Side chain changes in a minibinder against a putative DNA-binding protein

The target was a putative DNA-binding protein from Bacteroidota, with this sequence: MKCTFELNSRGFIKQRESFDLEFKQTFHFGDSLAEYMRSIVGMANNKGGEIIFGIKDKPRELKGLQNEKFEDCDPNKINQFISQYFSHEVMWNMETHEIHGLKFGRLWVEEAPQKPIVCSKTYKNILREAAIYYR

The starting design was a 71-residue minibinder: MEQEENKAELYRQFFAAKAVYDRKAAAAGGDDEKLDALFAEFQRELERIGIDYLKKLNKTIAEERARGINQ

The two are predicted to dock like this:
Amino acid sequence: MKCTFELNSRGFIKQRESFDLEFKQTFHFGDSLAEYMRSIVGMANNKGGEIIFGIKDKPRELKGLQNEKFEDCDPNKINQFISQYFSHEVMWNMETHEIHGLKFGRLWVEEAPQKPIVCSKTYKNILREAAIYYR
Amino acid sequence: MEQEENKAELYRQFFAAKAVYDRKAAAAGGDDEKLDALFAEFQRELERIGIDYLKKLNKTIAEERARGINQ
Repeated sequence: MKCTFELNSRGFIKQRESFDLEFKQTFHFGDSLAEYMRSIVGMANNKGGEIIFGIKDKPRELKGLQNEKFEDCDPNKINQFISQYFSHEVMWNMETHEIHGLKFGRLWVEEAPQKPIVCSKTYKNILREAAIYYR
Repeated sequence: MEQEENKAELYRQFFAAKAVYDRKAAAAGGDDEKLDALFAEFQRELERIGIDYLKKLNKTIAEERARGINQ
């Protein structure tokens, strides 16, 4: 799946969020990471999908990443989080793209080969043990 | 109890619940309130399925540890 944007005449993104596409302005660890994992696991339980980082809300525009947190993310942190909170491995990937002179982060997952992936441990009010997230 | 059999049952329950949801959603004729209620019902069924799976998984792990300790 390619990271591409279609823009209207005012420079705002035509693409809208859907079951397989989510937009975030910034990439953060901690609670936000749990939210991203909930989203991509929900997508994996369906047909796969992606989260694009660097997209502002209201209006939906290309903002770009403002720091290197996404680029410098240790893949072992993601793998450790998934193994701790979910029942199955997730076929995730992280990519950085430069588009219109701005950097964007793409966190994407393939459709899970064995479904469903079940949340195996509670994380605050974001992940709930026994939940099956589905998008 | 075998972990592979537990996963297979989880898979069957998940797809059975999804098939019921898909059929009912198709029959809802685009009624947003019906669709929301059906999705909430689907989510409750997914929760029951997940709880049952984790309960069986925890039982299997405890049995394996008991055998390992005694052997």

The site on the target lay mostly in loops. It took in H88, Q114 to P116, V118 to S120, R128 to A130, I132 and Y134, along with N46 and the helical N45. All structures and outcomes were computed, not measured, with each effect derived by comparing predicted interfaces. Each variant was made from the best design so far, the incumbent, and judged against it.

With F to L at both positions 14 and 42, the binder was predicted to bind far more loosely. Its F14, on helix 1, had lain against target K115, P116, I132 and Y134, while its F42, on helix 2, also met Y134. The variant could not be placed reliably on the target. Leucine may have been too small to replace the rings, though the pair did not show which loss mattered more.

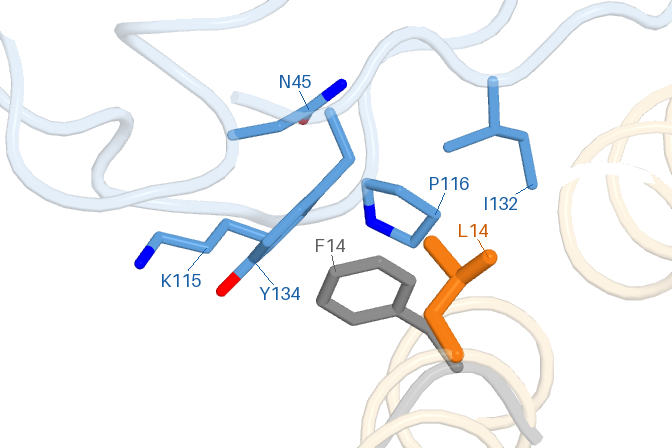
F to L at position 14 on the earlier design's pose, with the old side chain gray, the new one orange, and target N45, K115, P116, I132 and Y134 blue. In every panel, a dashed line is a polar contact in that particular model; the text goes by what most predictions agree on, which may be fewer bonds.

After K to Y at position 7, predicted binding improved. The lysine, on helix 1, had no lasting partner. The tyrosine rested against target H88 and hydrogen bonded to the backbone of P116, suggesting that a ring with a polar tip suited this spot. This variant became the incumbent.

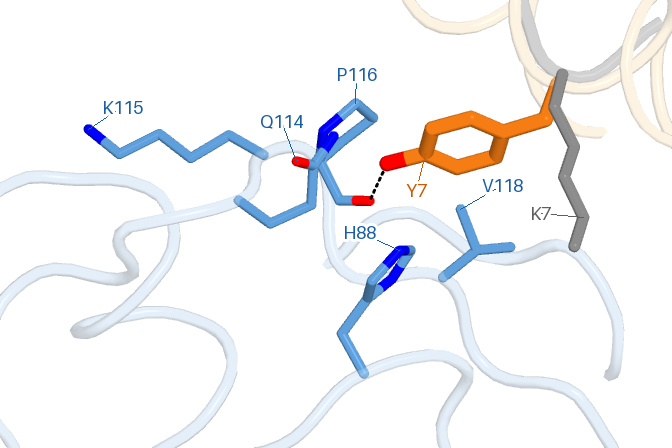
K to Y at position 7, with the old binder laid onto the new pose beside target H88, K115 and P116.

When it came to I to V at position 49, modelled binding got worse. Both side chains reached target I132 from helix 2, so the contacts alone did not explain the drop. Valine is one carbon smaller and may have filled the space less well. The isoleucine stayed.

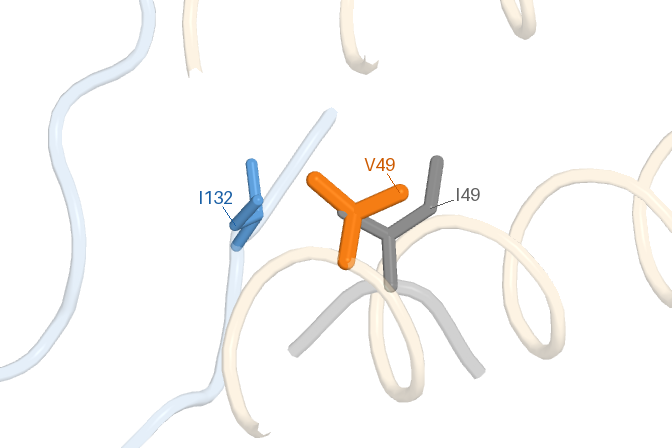
I to V at position 49, beside target I132.

As a result of F to N at position 42, a great deal of predicted affinity was lost. The phenylalanine had leaned on target Y134, and with a small polar amide in its place the binder had no dependable pose. Made alone, this change pointed to a need for a large, mostly nonpolar side chain here.

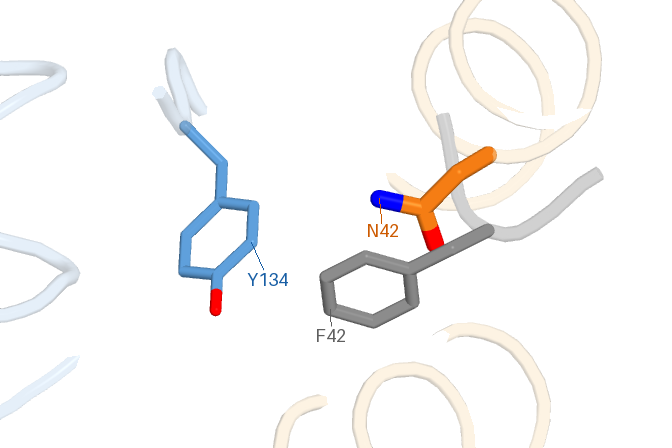
F to N at position 42, beside target Y134.

The computed affinity conferred by F to V at position 42 with L to M at position 54 trailed that of the incumbent. Valine lost hold of target Y134, while methionine kept target E129 and A130 and added V118. Binder E47 gained a salt bridge to target R128, but binder L10, F39 and I49 lost their packing against target V118, Y134 and I132, respectively. The missing ring seemed the likelier cause, and neither change was kept.

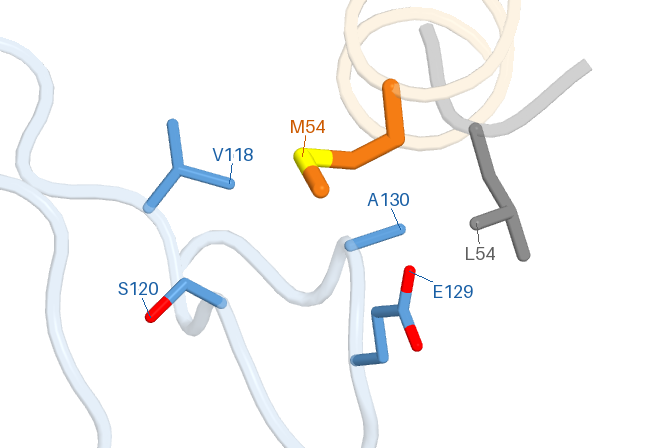
L to M at position 54, among target V118, S120, E129 and A130.

K to R at position 55 likely made the binder neither tighter nor looser, according to the prediction. Neither side chain engaged the target steadily, so trading one positive charge for another had little to act on. The lysine stayed.

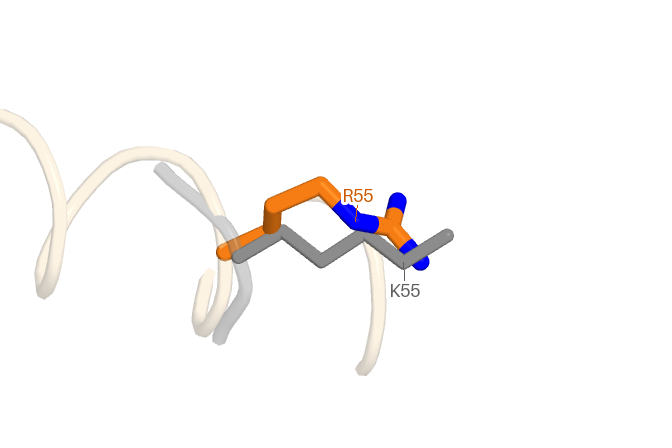
K to R at position 55, with no target residue near enough to draw.

With K to E at position 18 and L to M at position 54, the binder was predicted to bind more tightly. The lysine had only lain against target Y134, whereas glutamate also hydrogen bonded to it, as a carboxylate can with a tyrosine hydroxyl. The longer, flexible methionine again added target V118 to E129 and A130. Elsewhere, binder Y7 settled against target P116 and binder L10 left V118. Either change could have helped, and both entered the incumbent.

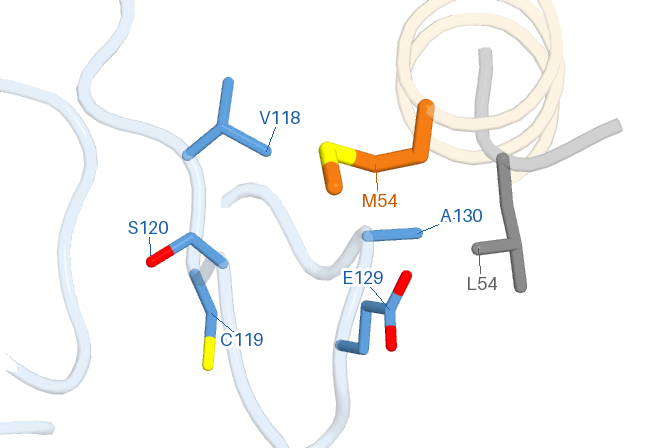
L to M at position 54, near target V118, C119, S120, E129 and A130.

After Y to Q at position 11 and N to H at position 58, computed binding improved. The tyrosine had only grazed target K115 and P116, but glutamine hydrogen bonded to target Q114 and the backbone of K115. Histidine preserved the asparagine's hydrogen bond to target E129. The new bonds suggested that an amide suited this loop better than a ring, though neither change was tested alone. Both were carried forward.

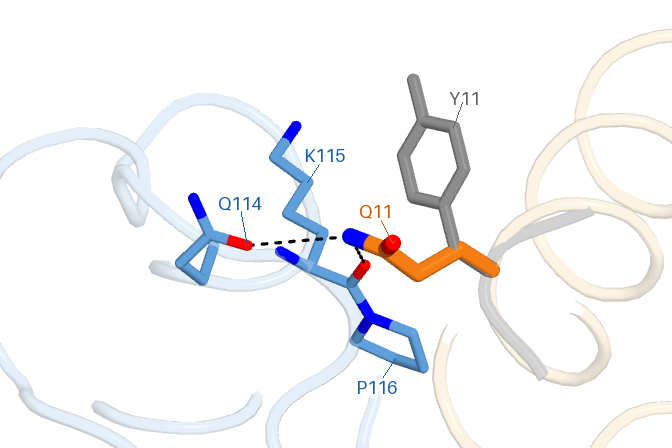
Y to Q at position 11, beside target Q114, K115 and P116.

As for L to W at position 46, predicted binding got much worse. Tryptophan retained the leucine's packing against target I132 and Y134 and even hydrogen bonded to the I132 backbone. However, binder Y7 stopped packing against target P116, binder F14 left K115, and binder Q43 lost its hydrogen bond to the Y134 backbone. The bulky ring probably made room for itself at the expense of the wider interface.

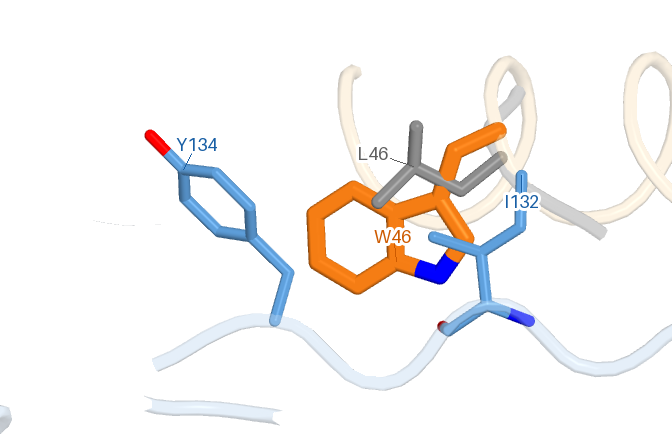
L to W at position 46, beside target I132 and Y134.

As a result of I to L at position 51, modelled affinity was neither gained nor lost. Leucine sat against target A130, which isoleucine had only brushed, but the salt bridge from binder E47 to target R128 disappeared. The effects may have cancelled, and the incumbent stood.

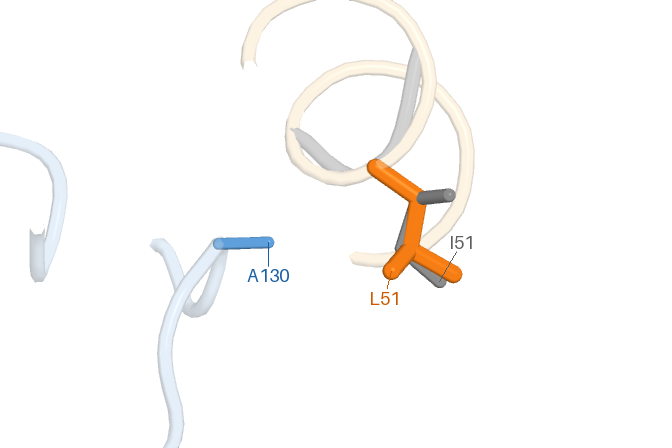
I to L at position 51, beside target A130.

The predicted affinity conferred by F to V at position 39 with I to L at position 49 about equalled that of the incumbent. Valine gave up the phenylalanine's contact with target Y134, and leucine only skimmed target I132. The ring at position 39 thus appeared dispensable. Leucine's matching isoleucine in size may have let it serve at position 49 where valine had fallen short. Neither change was adopted.

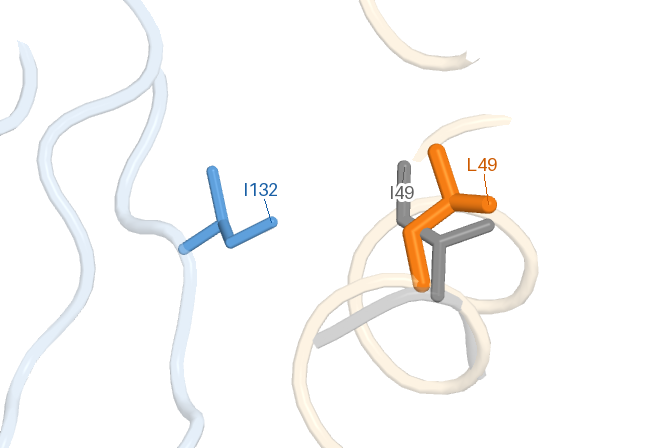
I to L at position 49, beside target I132.

F to D at position 15 with H to K at position 58 was expected to leave the binder neither tighter nor looser. Aspartate lost the ring's contact with target K115 and formed no lasting pair with it, despite their opposite charges. Lysine replaced the hydrogen bond to target E129 with a salt bridge. The effects were presumably small or offsetting, and the incumbent remained.

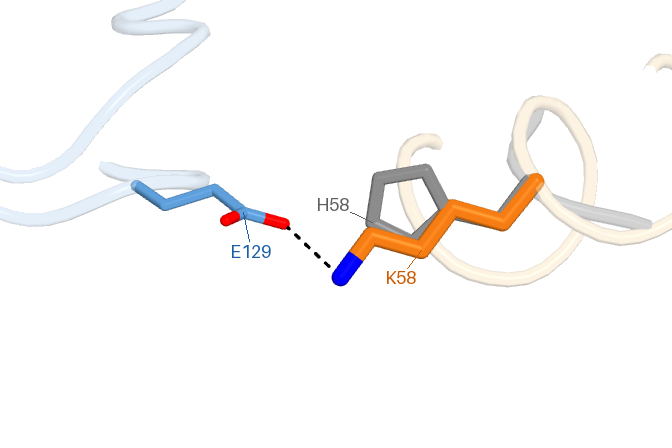
H to K at position 58, beside target E129.

With E to F at position 18 and Y to V at position 53, the binder was predicted to bind far more loosely. Phenylalanine still touched target Y134 but could not hydrogen bond to it, and valine lost the tyrosine's contact with target V118. Hydrogen bonds from binder Y7 to the target K115 backbone and from binder Q11 to target Q114 also vanished, as did the packing of binder I49 against target I132. A new contact between binder F39 and target R135 evidently did not compensate. The damage could not be assigned to either change alone.

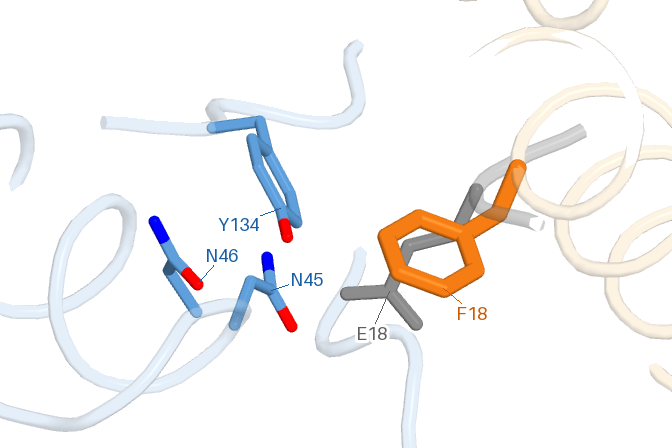
E to F at position 18, near target N45, N46 and Y134.

After F to Y at position 42 and Q to M at position 43, computed binding was essentially unchanged. Tyrosine lay against target Y134 as phenylalanine had, consistent with a preference for a ring at position 42. Methionine exchanged the glutamine's hydrogen bond to the Y134 backbone for packing against that residue. Neither change was kept.

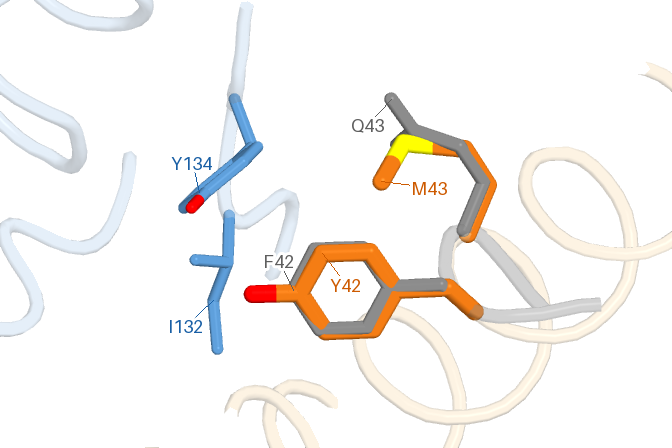
F to Y at position 42 and Q to M at position 43, beside target I132 and Y134.

When it came to F to V at position 39 with M to Y at position 54, modelled binding got worse. Valine again lost target Y134, while tyrosine kept target E129 and A130 but met S120 in place of V118. Since the valine had been tolerated in another pairing, the rigid ring at position 54 was the likelier problem.

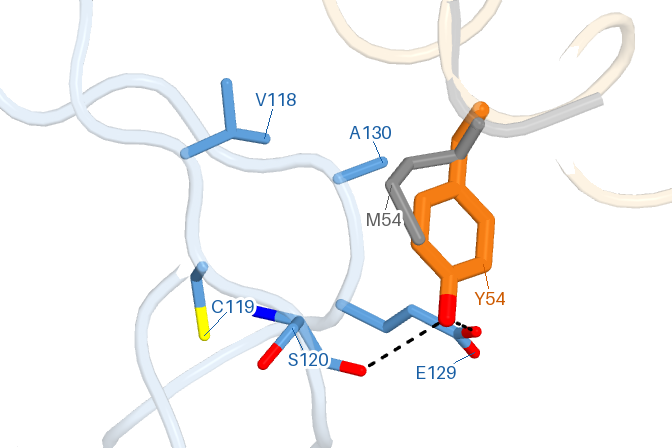
M to Y at position 54, among target V118, C119, S120, E129 and A130.

As a result of F to E at position 14 and M to N at position 54, much predicted affinity was lost. No trustworthy pose remained. The old side chains had covered nonpolar target surface, including P116 and I132 for the phenylalanine and V118 and A130 for the methionine. Burying charged or polar replacements there would probably have been costly.

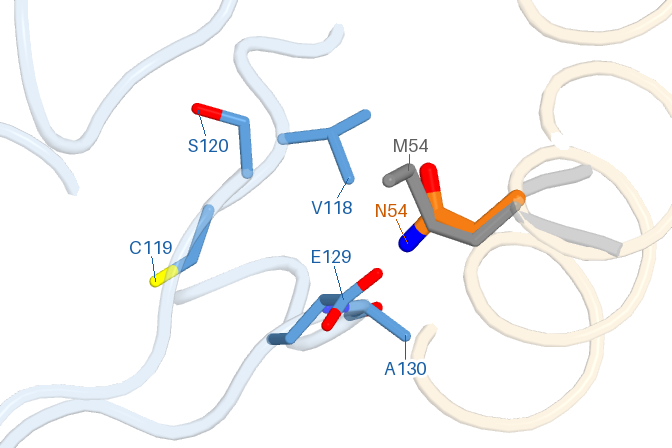
M to N at position 54 on the earlier design's pose, near target V118, E129 and A130.

The computed affinity conferred by F to A at position 39 with G to A at position 50 trailed that of the incumbent. Binder A39 did not reach target Y134, while A50 pressed against target A130 and I132, which glycine had scarcely met. Binder Q43 lost its hydrogen bond to the Y134 backbone. The added methyl may have crowded a close approach, although the shortening at position 39 could also have contributed.

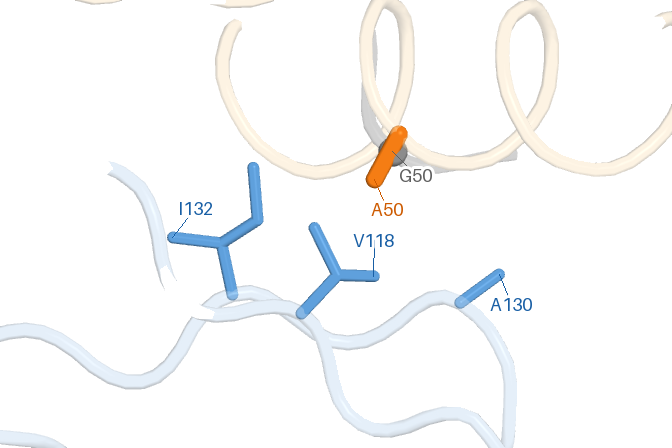
G to A at position 50, near target V118, A130 and I132.

Q to Y at position 11 with F to D at position 14 likely made a far looser binder, according to the prediction. The variant had no reliable placement. It lacked both the amide that had bonded to target Q114 and K115 and the ring that had spanned target K115, P116, I132 and Y134. Earlier designs had bound in the predictions with tyrosine at position 11, so the aspartate was the stronger suspect.

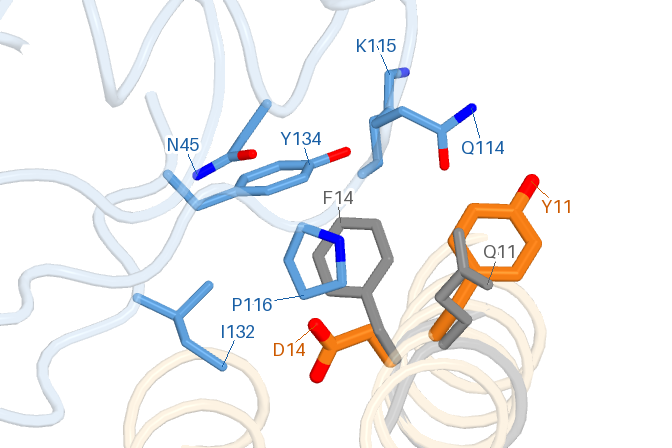
Q to Y at position 11 and F to D at position 14 on the earlier design's pose, near target Q114, K115, P116, I132 and Y134.

With K to E at position 34 and H to K at position 58, the binder was predicted to bind much like the incumbent. Position 34 had no steady partner with either charge. The new lysine again formed a salt bridge with target E129, while that between binder E47 and target R128 was lost, perhaps an even trade. The incumbent stood.

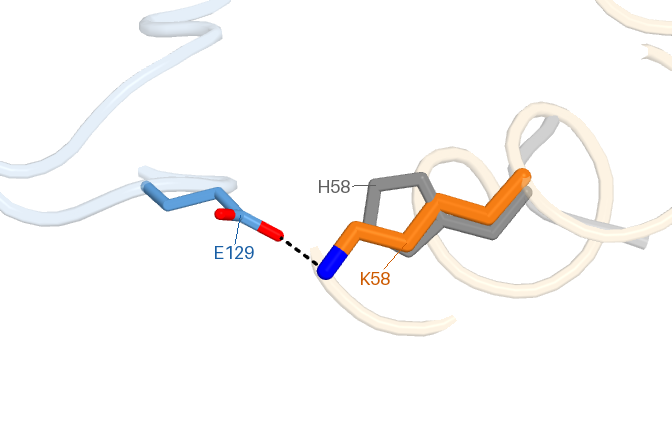
H to K at position 58, facing target E129.

The best design overall carried K to Y at position 7, Y to Q at 11, K to E at 18, L to M at 54 and N to H at 58. It had a confidently modelled interface and was predicted to bind far better than the start. Its sequence was: MEQEENYAELQRQFFAAEAVYDRKAAAAGGDDEKLDALFAEFQRELERIGIDYMKKLHKTIAEERARGINQ

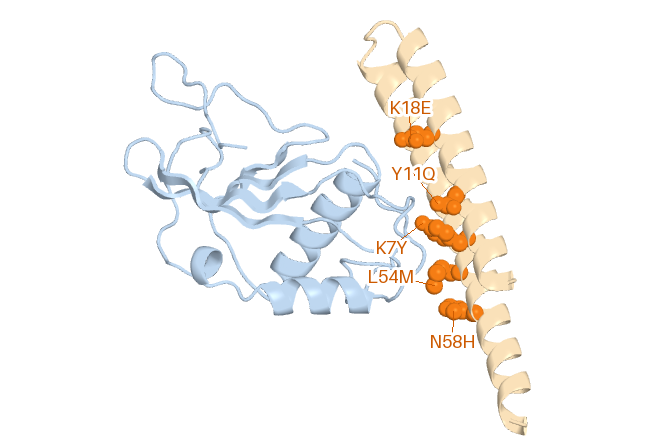
The whole final complex, with the target pale blue, the binder pale orange, and side chains that differ from the start as orange spheres.

Taken together, the predictions favored a nonpolar binder core over target P116, I132 and Y134, with phenylalanine at position 14, an aromatic ring at 42, leucine at 46 and a side chain of isoleucine's size at 49. Around that core they favored hydrogen bonding groups: tyrosine at 7 and glutamine at 11 for the target's Q114 to P116 loop, glutamate at 18 for Y134, and a donor or positive charge at 58 for E129. Binder Y53 and M54 covered target V118. Of these preferences, only those at 7, 42, 46 and 49 had support from single changes.

Binder positions 15, 34, 39, 43, 51 and 55 each tolerated a substitution. The predictions argued against small or polar replacements for the rings at 14 and 42, tryptophan at 46 and valine at 49. Less directly, they argued against a ring at 18 or 54, a short side chain at 53, and enlarging the glycine at 50.